Side-chain changes in a minibinder against a YdhG-like protein

The starting design was a helical minibinder of 75 residues that rested its third and fourth helices against a YdhG-like domain-containing protein from Actinomycetota. All structures here are computer models, and the binding outcomes are predictions drawn from them rather than measurements.

Target sequence: MVESTSTRISTDTRGQAALTAGMPSEVEATFNDWDEPMRGELLLLRDLILATAAETDGVGAITETLKWGEPAYLTSETRSGSTIRLAPTNAKSTHDYAMFFICSTNLVSDFRAQFGDTFTYEGDRAVLFTVGDTLPINELRECVRMALTYHQRSAGGR

Starting binder sequence: SREDERLLRLLIRVYKNYGIDRVAAVIRIYFYMGMDSDRLEAILMRLLKHLSDEDRIRVKNAYDSAEEAQLARQR

This is the structural model for those sequences.
């Protein structure tokens, strides 16, 4: 029914697409507080994260919430991966926005080893971006996939 | 809550007297003790207002890493 679909952004009653694609109101408010073109760029990264999760076995539904007041993407159902967070950089940065990863995972170190100067990195915590630059989508999708499957790979001794 | 205010004041004193590395250690201890992560994050958001940009990163890293470790133990 159209009215059921139109009454809420989240939810279970309209099937999976609306619930899993719905943005929580506090996350939506955060994106809306960011100016264009920054907002559009960060929404593209959000779409990439959700698409990668949907395409990757074992990841399951993504929990979208706020961490540090910033959009965060968790594999709460399966625990398959590590949290990804999206935000503008601080005012002192030479870059505009970032995808943040949990530094104790060493994911950013792995990205650097695999992709080198394809990306700009901040320590072991972030991949940095500039508004207007072309995103290396295929490589970035792989970074997201690595984060979302982190605990699938790191569970055993190496 | 009054307990939240006491913890915030403690963290500010620890920062001023012992520096950011000791604050990071305290954060990890509260995760080990089983404190609710959302409650701790809210307190730390208030702490961030007292910190340099560099030290804010240190707090976020300590919290996020401890939360990640806690979630891994729940698997």
């Amino acid at each position: 029914m159209v009215e059921s679909t139109s009454t809420r952004i989240s939810t279970d009653t309209r099937g999976q697409a609306a619930l899993t694609a719905g943005m929580p109101s506090e996350v939506e408010a955060t994106f809306n507080d960011w100016d264009e073109p920054m907002r559009g760029e960060l929404l593209l990264l959000r779409d990439l994260i959700l698409a990668t999760a949907a395409e990757t076995d074992g990841v399951g539904a993504i929990t979208e919430t706020l961490k540090w007041g910033e959009p965060a993407y968790l594999t709460s159902e399966t625990r398959s991966g590590s949290t990804i967070r999206l935000a503008p950089t601080n005012a002192k940065s030479t870059h505009d926005y970032a995808m943040f990863f949990i530094c104790s995972t060493n994911l950013v170190s792995d990205f650097r080893a695999q992709f080198g100067d394809t990306f700009t990195y901040e320590g072991d915590r972030a991949v940095l971006f500039t508004v207007g630059d072309t995103l290396p989508i295929n490589e970035l999708r792989e970074c997201v996939r690595m984060a979302l499957t982190y605990h699938q790979r790191s569970a055993g001794g190496r | 809550s009054r307990e939240d205010e006491r913890l915030l004041r403690l963290l500010i004193r620890v920062y001023k007297n012992y520096g950011i590395d000791r604050v990071a250690a305290v954060i990890r201890i509260y995760f080990y003790m089983g404190m609710d992560s959302d409650r701790l994050e809210a307190i730390l958001m208030r702490l961030l207002k007292h910190l340099s940009d560099e030290d804010r990163i240190r707090v976020k890293n300590a919290y996020d890493s401890a939360e990640e470790a806690q979630l891994a133990r729940q698997r």

The binder's Glu41, Leu44, Met45 and Leu48, on helix 3, and Lys60, Tyr63 and Asp64, on helix 4, gathered around the target's loop residue Trp68. Binder Glu41 and Glu67 formed salt bridges with target Lys67. Farther along helix 4, the binder's Glu68 hydrogen-bonded to the target's Ser82 and His151. Each trial altered the current lead, initially this design, and was judged against it.

In the first trial, threonine in place of Ser52 and glutamine in place of Arg56 left predicted affinity about the same. Neither position, one in a loop and one on helix 4, touched the target steadily before or after, which probably explains why even removing a charge mattered little. The starting design remained the lead.

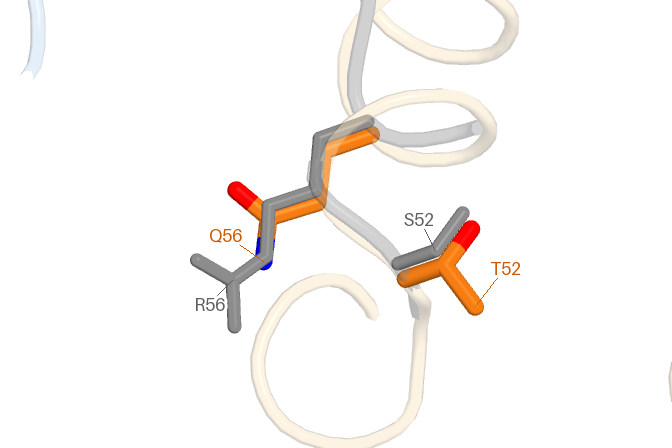
Threonine in place of Ser52 and glutamine in place of Arg56, with old side chains gray and new ones orange; target residues, blue in these close-ups, are too distant to appear here. These views use one predicted model apiece and draw its polar contacts as dashes; only those that persist from model to model count as bonds in the text.

Tyrosine in place of Met45 and methionine in place of Tyr63, compared with the current lead, produced looser predicted binding. Both positions still packed against the target's Trp68, and Tyr45 also reached its Gly69. The contacts did not explain the loss, though exchanging a flexible chain and a rigid ring may have altered the fit. The pair was dropped.

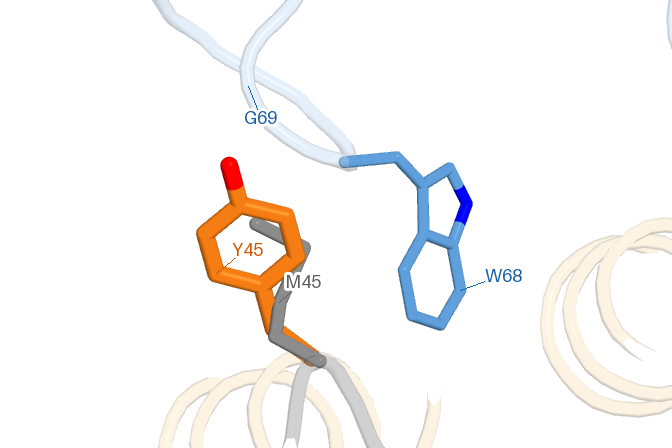
Tyrosine in place of Met45, with target Trp68 and Gly69.

For proline in place of Asp64 and glycine in place of Glu68, the predicted outcome was a loss of affinity. Asp64 had hydrogen-bonded to the target's Trp68 and paired with its Arg85, while Glu68 had bonded to its Ser82 and His151. Neither replacement kept a steady contact, and the binder sat differently. Proline and glycine also tend to destabilize helices, so helix 4 itself may have suffered. Neither was kept.

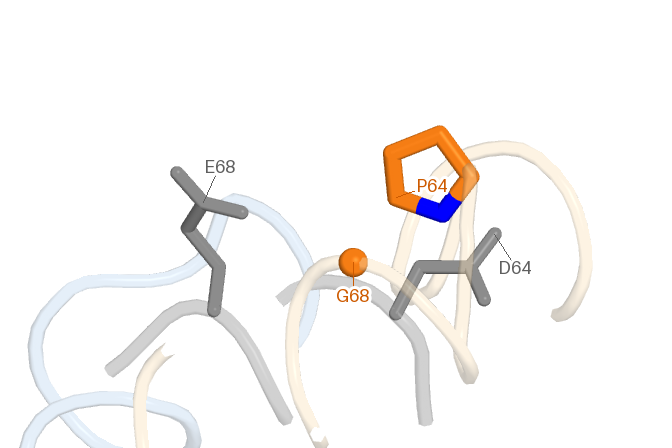
Proline in place of Asp64 and glycine in place of Glu68, with the old binder laid onto the new pose and no target residue near enough to draw.

Next to the current lead, the variant with histidine in place of Lys60 and glutamate in place of Gln74 was predicted to bind worse. His60 still lay against the target's Trp68, and Glu74 turned a glancing contact with its Arg79 into a salt bridge. However, binder Asp64 lost its salt bridge to target Arg85, so one charge pair may simply have come at the expense of another. The lead stood.

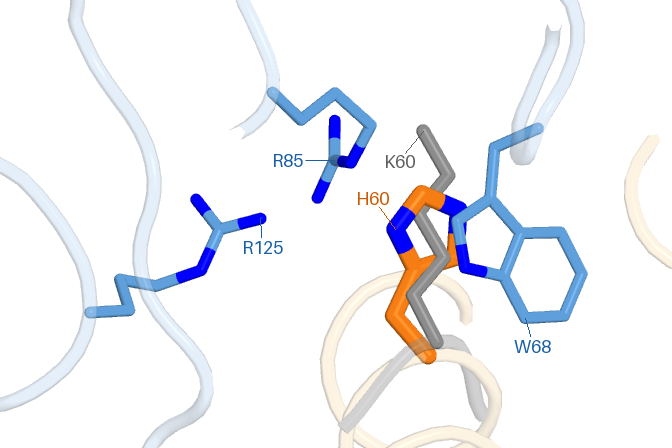
Histidine in place of Lys60, with target Trp68, Arg85 and Arg125.

Introducing glycine in place of Glu41 and arginine in place of Asp64 lowered predicted affinity. Glu41 had paired with the target's Lys67 and hydrogen-bonded to the backbone of its Trp68. Both positions lost steady contact, and the binder took another pose. Removing one acid and reversing the charge of another plausibly suited this basic patch poorly, and the variant was discarded.

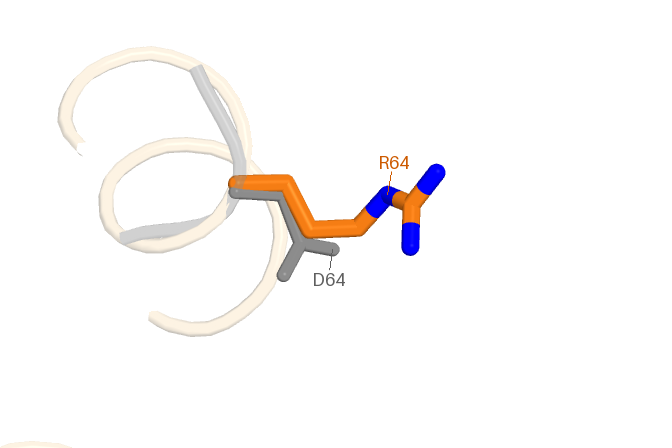
Arginine in place of Asp64, with the old binder laid onto the new pose and no target residue near enough to draw.

Histidine in place of Tyr63 and phenylalanine in place of Leu71 produced tighter predicted binding than the current lead. The smaller ring of His63 preserved packing on the target's Trp68. Leu71 had lain against the target's Arg79, whereas Phe71 reached its His151 as well. Aromatic faces pack well against arginine and histidine, which may have helped, although the two changes could not be separated. Both were carried forward in a new lead.

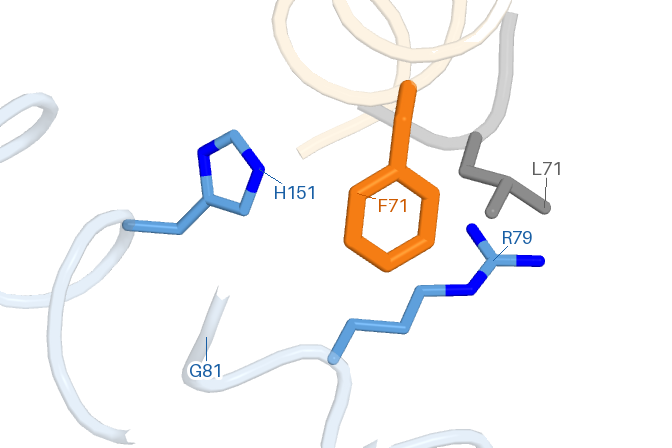
Phenylalanine in place of Leu71, with target Arg79, Gly81 and His151.

With glutamate in place of Asp64 and isoleucine in place of Phe71, the prediction was a loss of affinity. The longer acid retained the hydrogen bond to target Trp68 and the salt bridge to Arg85, though it no longer packed on the tryptophan. Ile71 touched the target's His151 but gave up Arg79, perhaps because a short, branched chain covered less than the ring. The lead was unchanged.

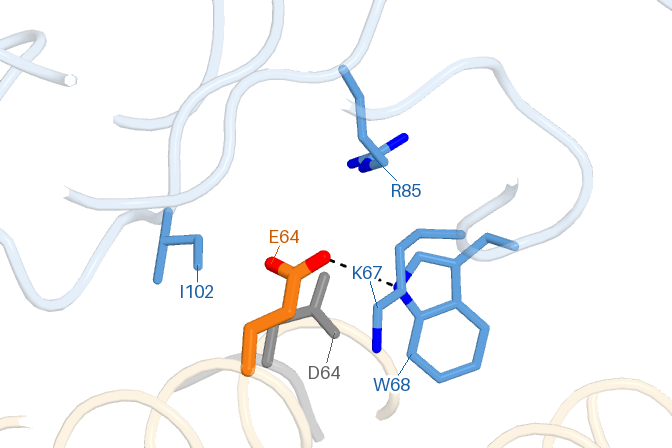
Glutamate in place of Asp64, with target Lys67, Trp68, Arg85 and Ile102.

Beside the current lead, a variant carrying lysine in place of Glu41 and alanine in place of Lys60 was expected to bind far worse. No reliable pose emerged, so the new contacts could not be read. The changes put a positive charge where an acid had met target Lys67 and trimmed a chain that had covered Trp68. Any relief of repulsion between binder Lys60 and target Arg85 was apparently outweighed, and both changes were rejected.

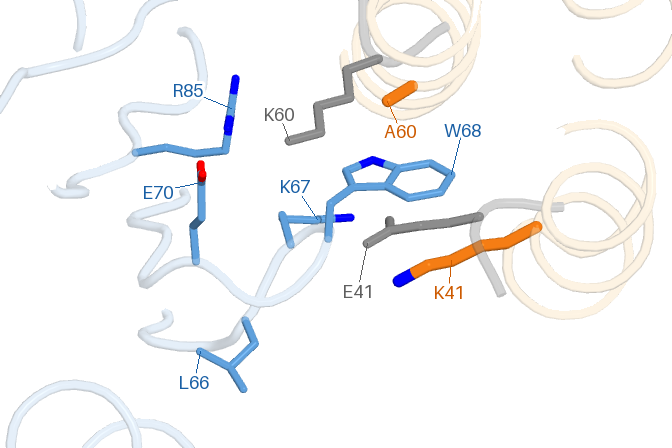
Lysine in place of Glu41 and alanine in place of Lys60, with target Leu66, Lys67, Trp68, Glu70 and Arg85.

Putting glutamate in place of Asp53 and aspartate in place of Glu68 raised predicted affinity. In the current lead, Asp53 only grazed the target's Lys92, whereas the longer Glu53 hydrogen-bonded to and packed on its Asn90. Asp68 kept the bonds to target Ser82 and His151 with a shorter chain. Binder Ala72 now met His151, while Phe71 left it. The added reach at one site, a closer fit at the other, or both could have been responsible. This variant became the lead.

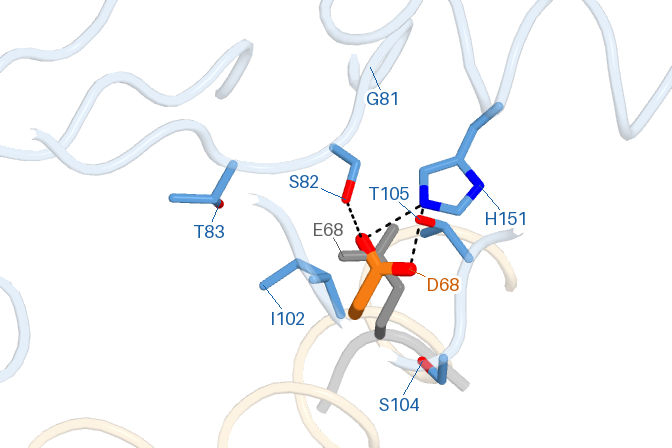
Aspartate in place of Glu68, with target Ser82, Ile102, Thr105 and His151 among the residues drawn.

Threonine in place of Ser52 and leucine in place of Ala66, compared with the current lead, gave roughly equivalent predicted binding. Neither position made a lasting contact in either form. Although position 66 lay between interface residues on helix 4, its added bulk apparently found nothing on the target to cover. Neither change was retained.

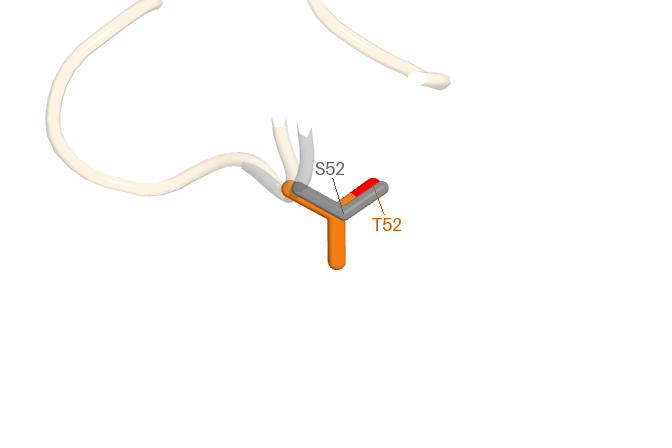
Threonine in place of Ser52, with no target residue close enough to draw.

For valine in place of Ile20 and alanine in place of Arg22, the predicted outcome was essentially no change in affinity. Both sat on helix 2, and neither the original nor the smaller side chains engaged the target, which likely accounted for the result. The lead stayed as it was.

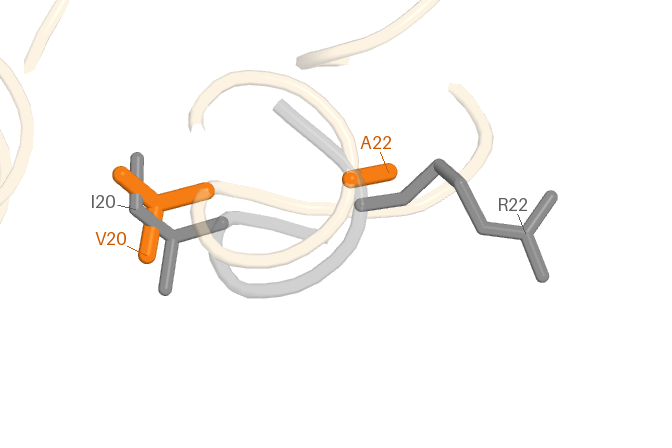
Valine in place of Ile20 and alanine in place of Arg22, with no target residue close enough to draw.

Next to the current lead, the variant with leucine in place of Met35 and glutamine in place of Asn61 was predicted to bind about equally well. Loop position 35 stayed clear of the target, and Gln61 packed on its Cys103 as the shorter amide had. Binder Leu48 slipped off target Trp68 without evident cost. The changes were not adopted.

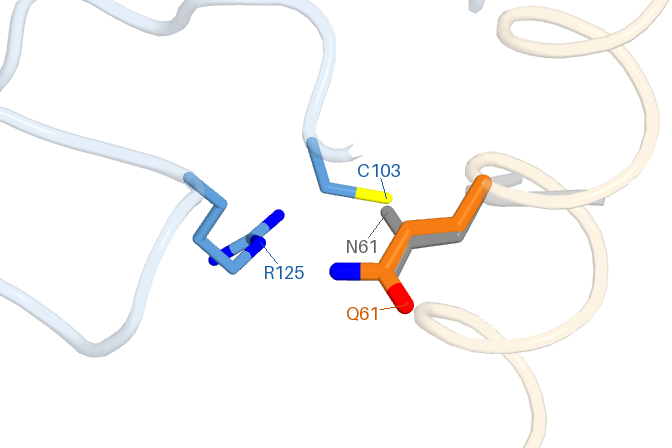
Glutamine in place of Asn61, with target Cys103 and Arg125.

Alanine in place of Ile57 and lysine in place of Arg75 reduced predicted affinity. Ile57 had packed on the target's Arg125, which alanine scarcely reached. The terminal Arg75 had hydrogen-bonded to the backbone of target Arg79 and lain across that residue, Ser80, His151 and Gln152, but lysine merely brushed Arg79. It preserved the charge without arginine's broad, flat guanidinium group. Either loss could have mattered, and the pair was set aside.

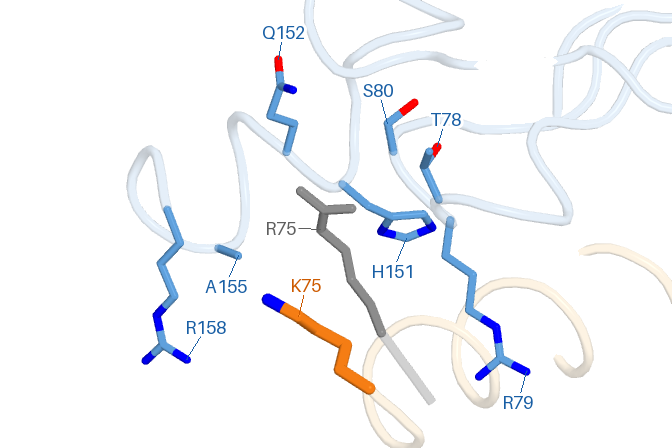
Lysine in place of Arg75, with target Thr78, Arg79, Ser80, His151 and Gln152 among the residues drawn.

Tyrosine in place of Glu53 and glutamate in place of Asp64 produced predicted binding much like that of the current lead, which was kept. Tyr53 still bonded to and packed on the target's Asn90, suggesting that reach mattered more there than charge. Glu64 held the contacts with target Trp68 and Ile102 and added a salt bridge to Arg85 that this lead lacked. Its apparent tolerance here cast suspicion on Ile71 for the earlier loss, without proving it.

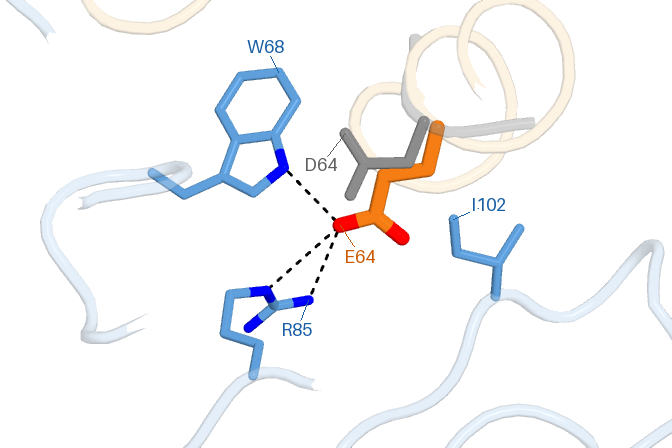
Glutamate in place of Asp64, with target Trp68, Arg85 and Ile102.

For leucine in place of Glu67 and lysine in place of Arg75, a loss of affinity was predicted. Leucine could not sustain the salt bridge to the target's Lys67, Lys75 again made only fleeting contacts, and binder Leu48 left target Trp68. A second decline with Lys75 pointed toward the value of arginine, although each time the accompanying change had also removed a contact. The variant was abandoned.

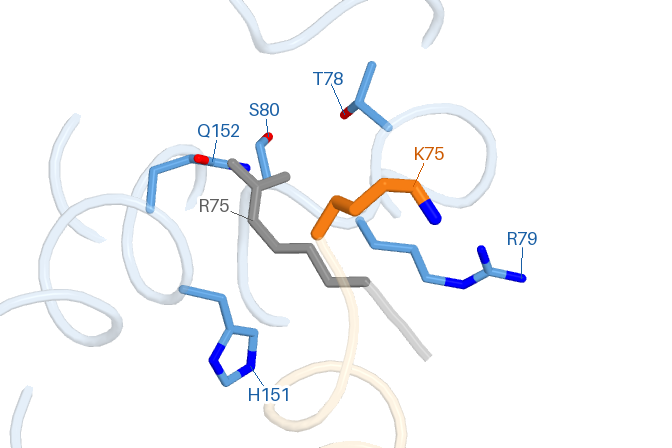
Lysine in place of Arg75, with target Thr78, Arg79, Ser80, His151 and Gln152.

Relative to the current lead, the variant with aspartate in place of Glu53 and methionine in place of Ile57 bound worse in the prediction. Met57 still packed on the target's Arg125, but Asp53 lost hold of its Asn90. This fitted the idea that position 53 needed a longer side chain, though methionine may have contributed. Glu53 and Ile57 were retained.

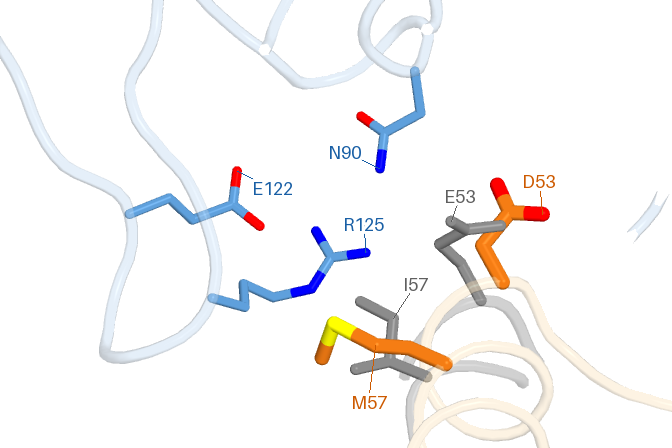
Aspartate in place of Glu53 and methionine in place of Ile57, with target Asn90, Glu122 and Arg125.

Introducing aspartate in place of Met45 and isoleucine in place of His63 lowered predicted affinity sharply. Ile63 still packed on the target's Trp68, but Asp45 hardly touched it. Binder Asp38 also lost its salt bridge to target Lys67, and Glu41 stopped packing on that lysine. A short, charged side chain is a poor cover for an indole ring and may have unsettled helix 3, although isoleucine could share the blame. Both changes were discarded.

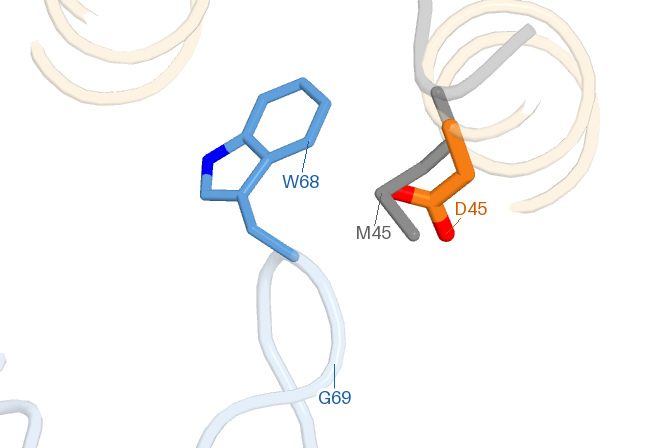
Aspartate in place of Met45, with target Trp68 and Gly69.

Tryptophan in place of Leu48 and methionine in place of Ala72, compared with the current lead, produced weaker predicted binding. Trp48 packed on the target's Trp68 and Met72 on its His151, as their smaller predecessors had. The extra bulk won no new partners and may have crowded the interface, but the contacts alone gave no explanation. The lead was kept.

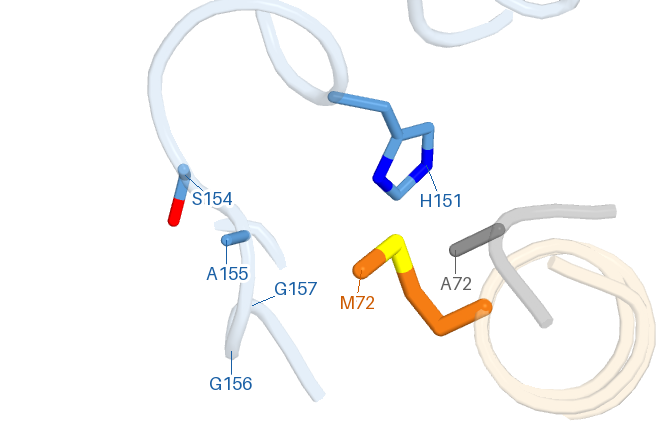
Methionine in place of Ala72, with target His151, Ser154, Ala155, Gly156 and Gly157.

For phenylalanine in place of Leu44 and tyrosine in place of Asp68, the predicted outcome was a large loss of affinity. Leu44 had packed on the target's Trp68, and Asp68 had bonded to its Ser82 and His151. The variant could not be placed on the target with confidence, so overcrowding by either ring remained only a conjecture. It was not carried forward.

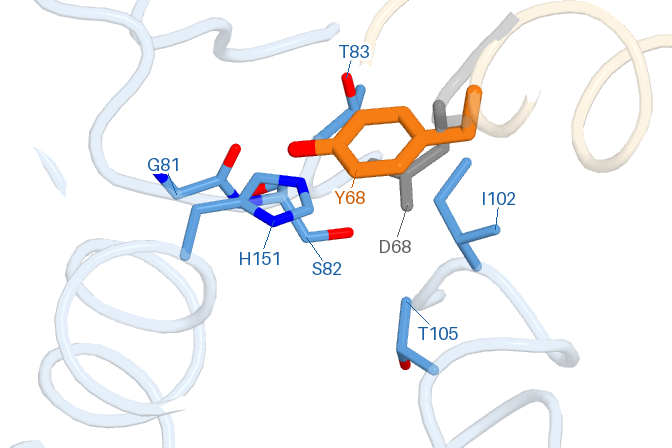
Tyrosine in place of Asp68, with target Ser82, Thr83, Ile102 and His151 among the residues drawn.

The best design overall was therefore the lead from the ninth trial, carrying Glu53, His63, Asp68 and Phe71. It had a confidently modelled interface and was predicted to bind far better than the starting design.

Final binder sequence: SREDERLLRLLIRVYKNYGIDRVAAVIRIYFYMGMDSDRLEAILMRLLKHLSEEDRIRVKNAHDSAEDAQFARQR

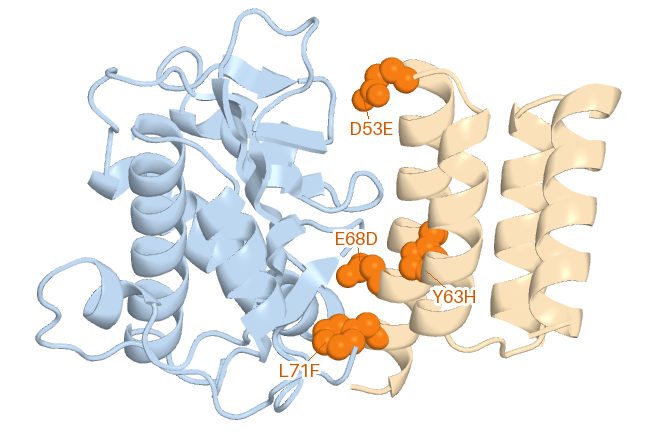
The final complex, with the target pale blue, the binder pale orange and the side chains that differ from the start as orange spheres.

Although every change was tested in a pair, the predictions together favored a binder that enclosed the target's Trp68 with aliphatic side chains at 44, 45 and 48, supported by Lys60 and His63. They favored acids at 38, 41 and 67 facing target Lys67, and an acid of either length at 64 to hydrogen-bond to Trp68. Elsewhere on helix 4, the preferred arrangement had a long hydrogen-bonding side chain at 53 for target Asn90, isoleucine at 57 against Arg125, and a short acid at 68 for Ser82 and His151. Phe71, a small Ala72 and Arg75 covered the region around the target's Arg79 and His151.

The predictions disfavored variants with positive charge at 41 or 64, proline or glycine at contacting helical positions, an acid at 45, larger aromatic residues at 44, 45, 48 or 68, or lysine at 75. Changes at positions clear of the target made little predicted difference.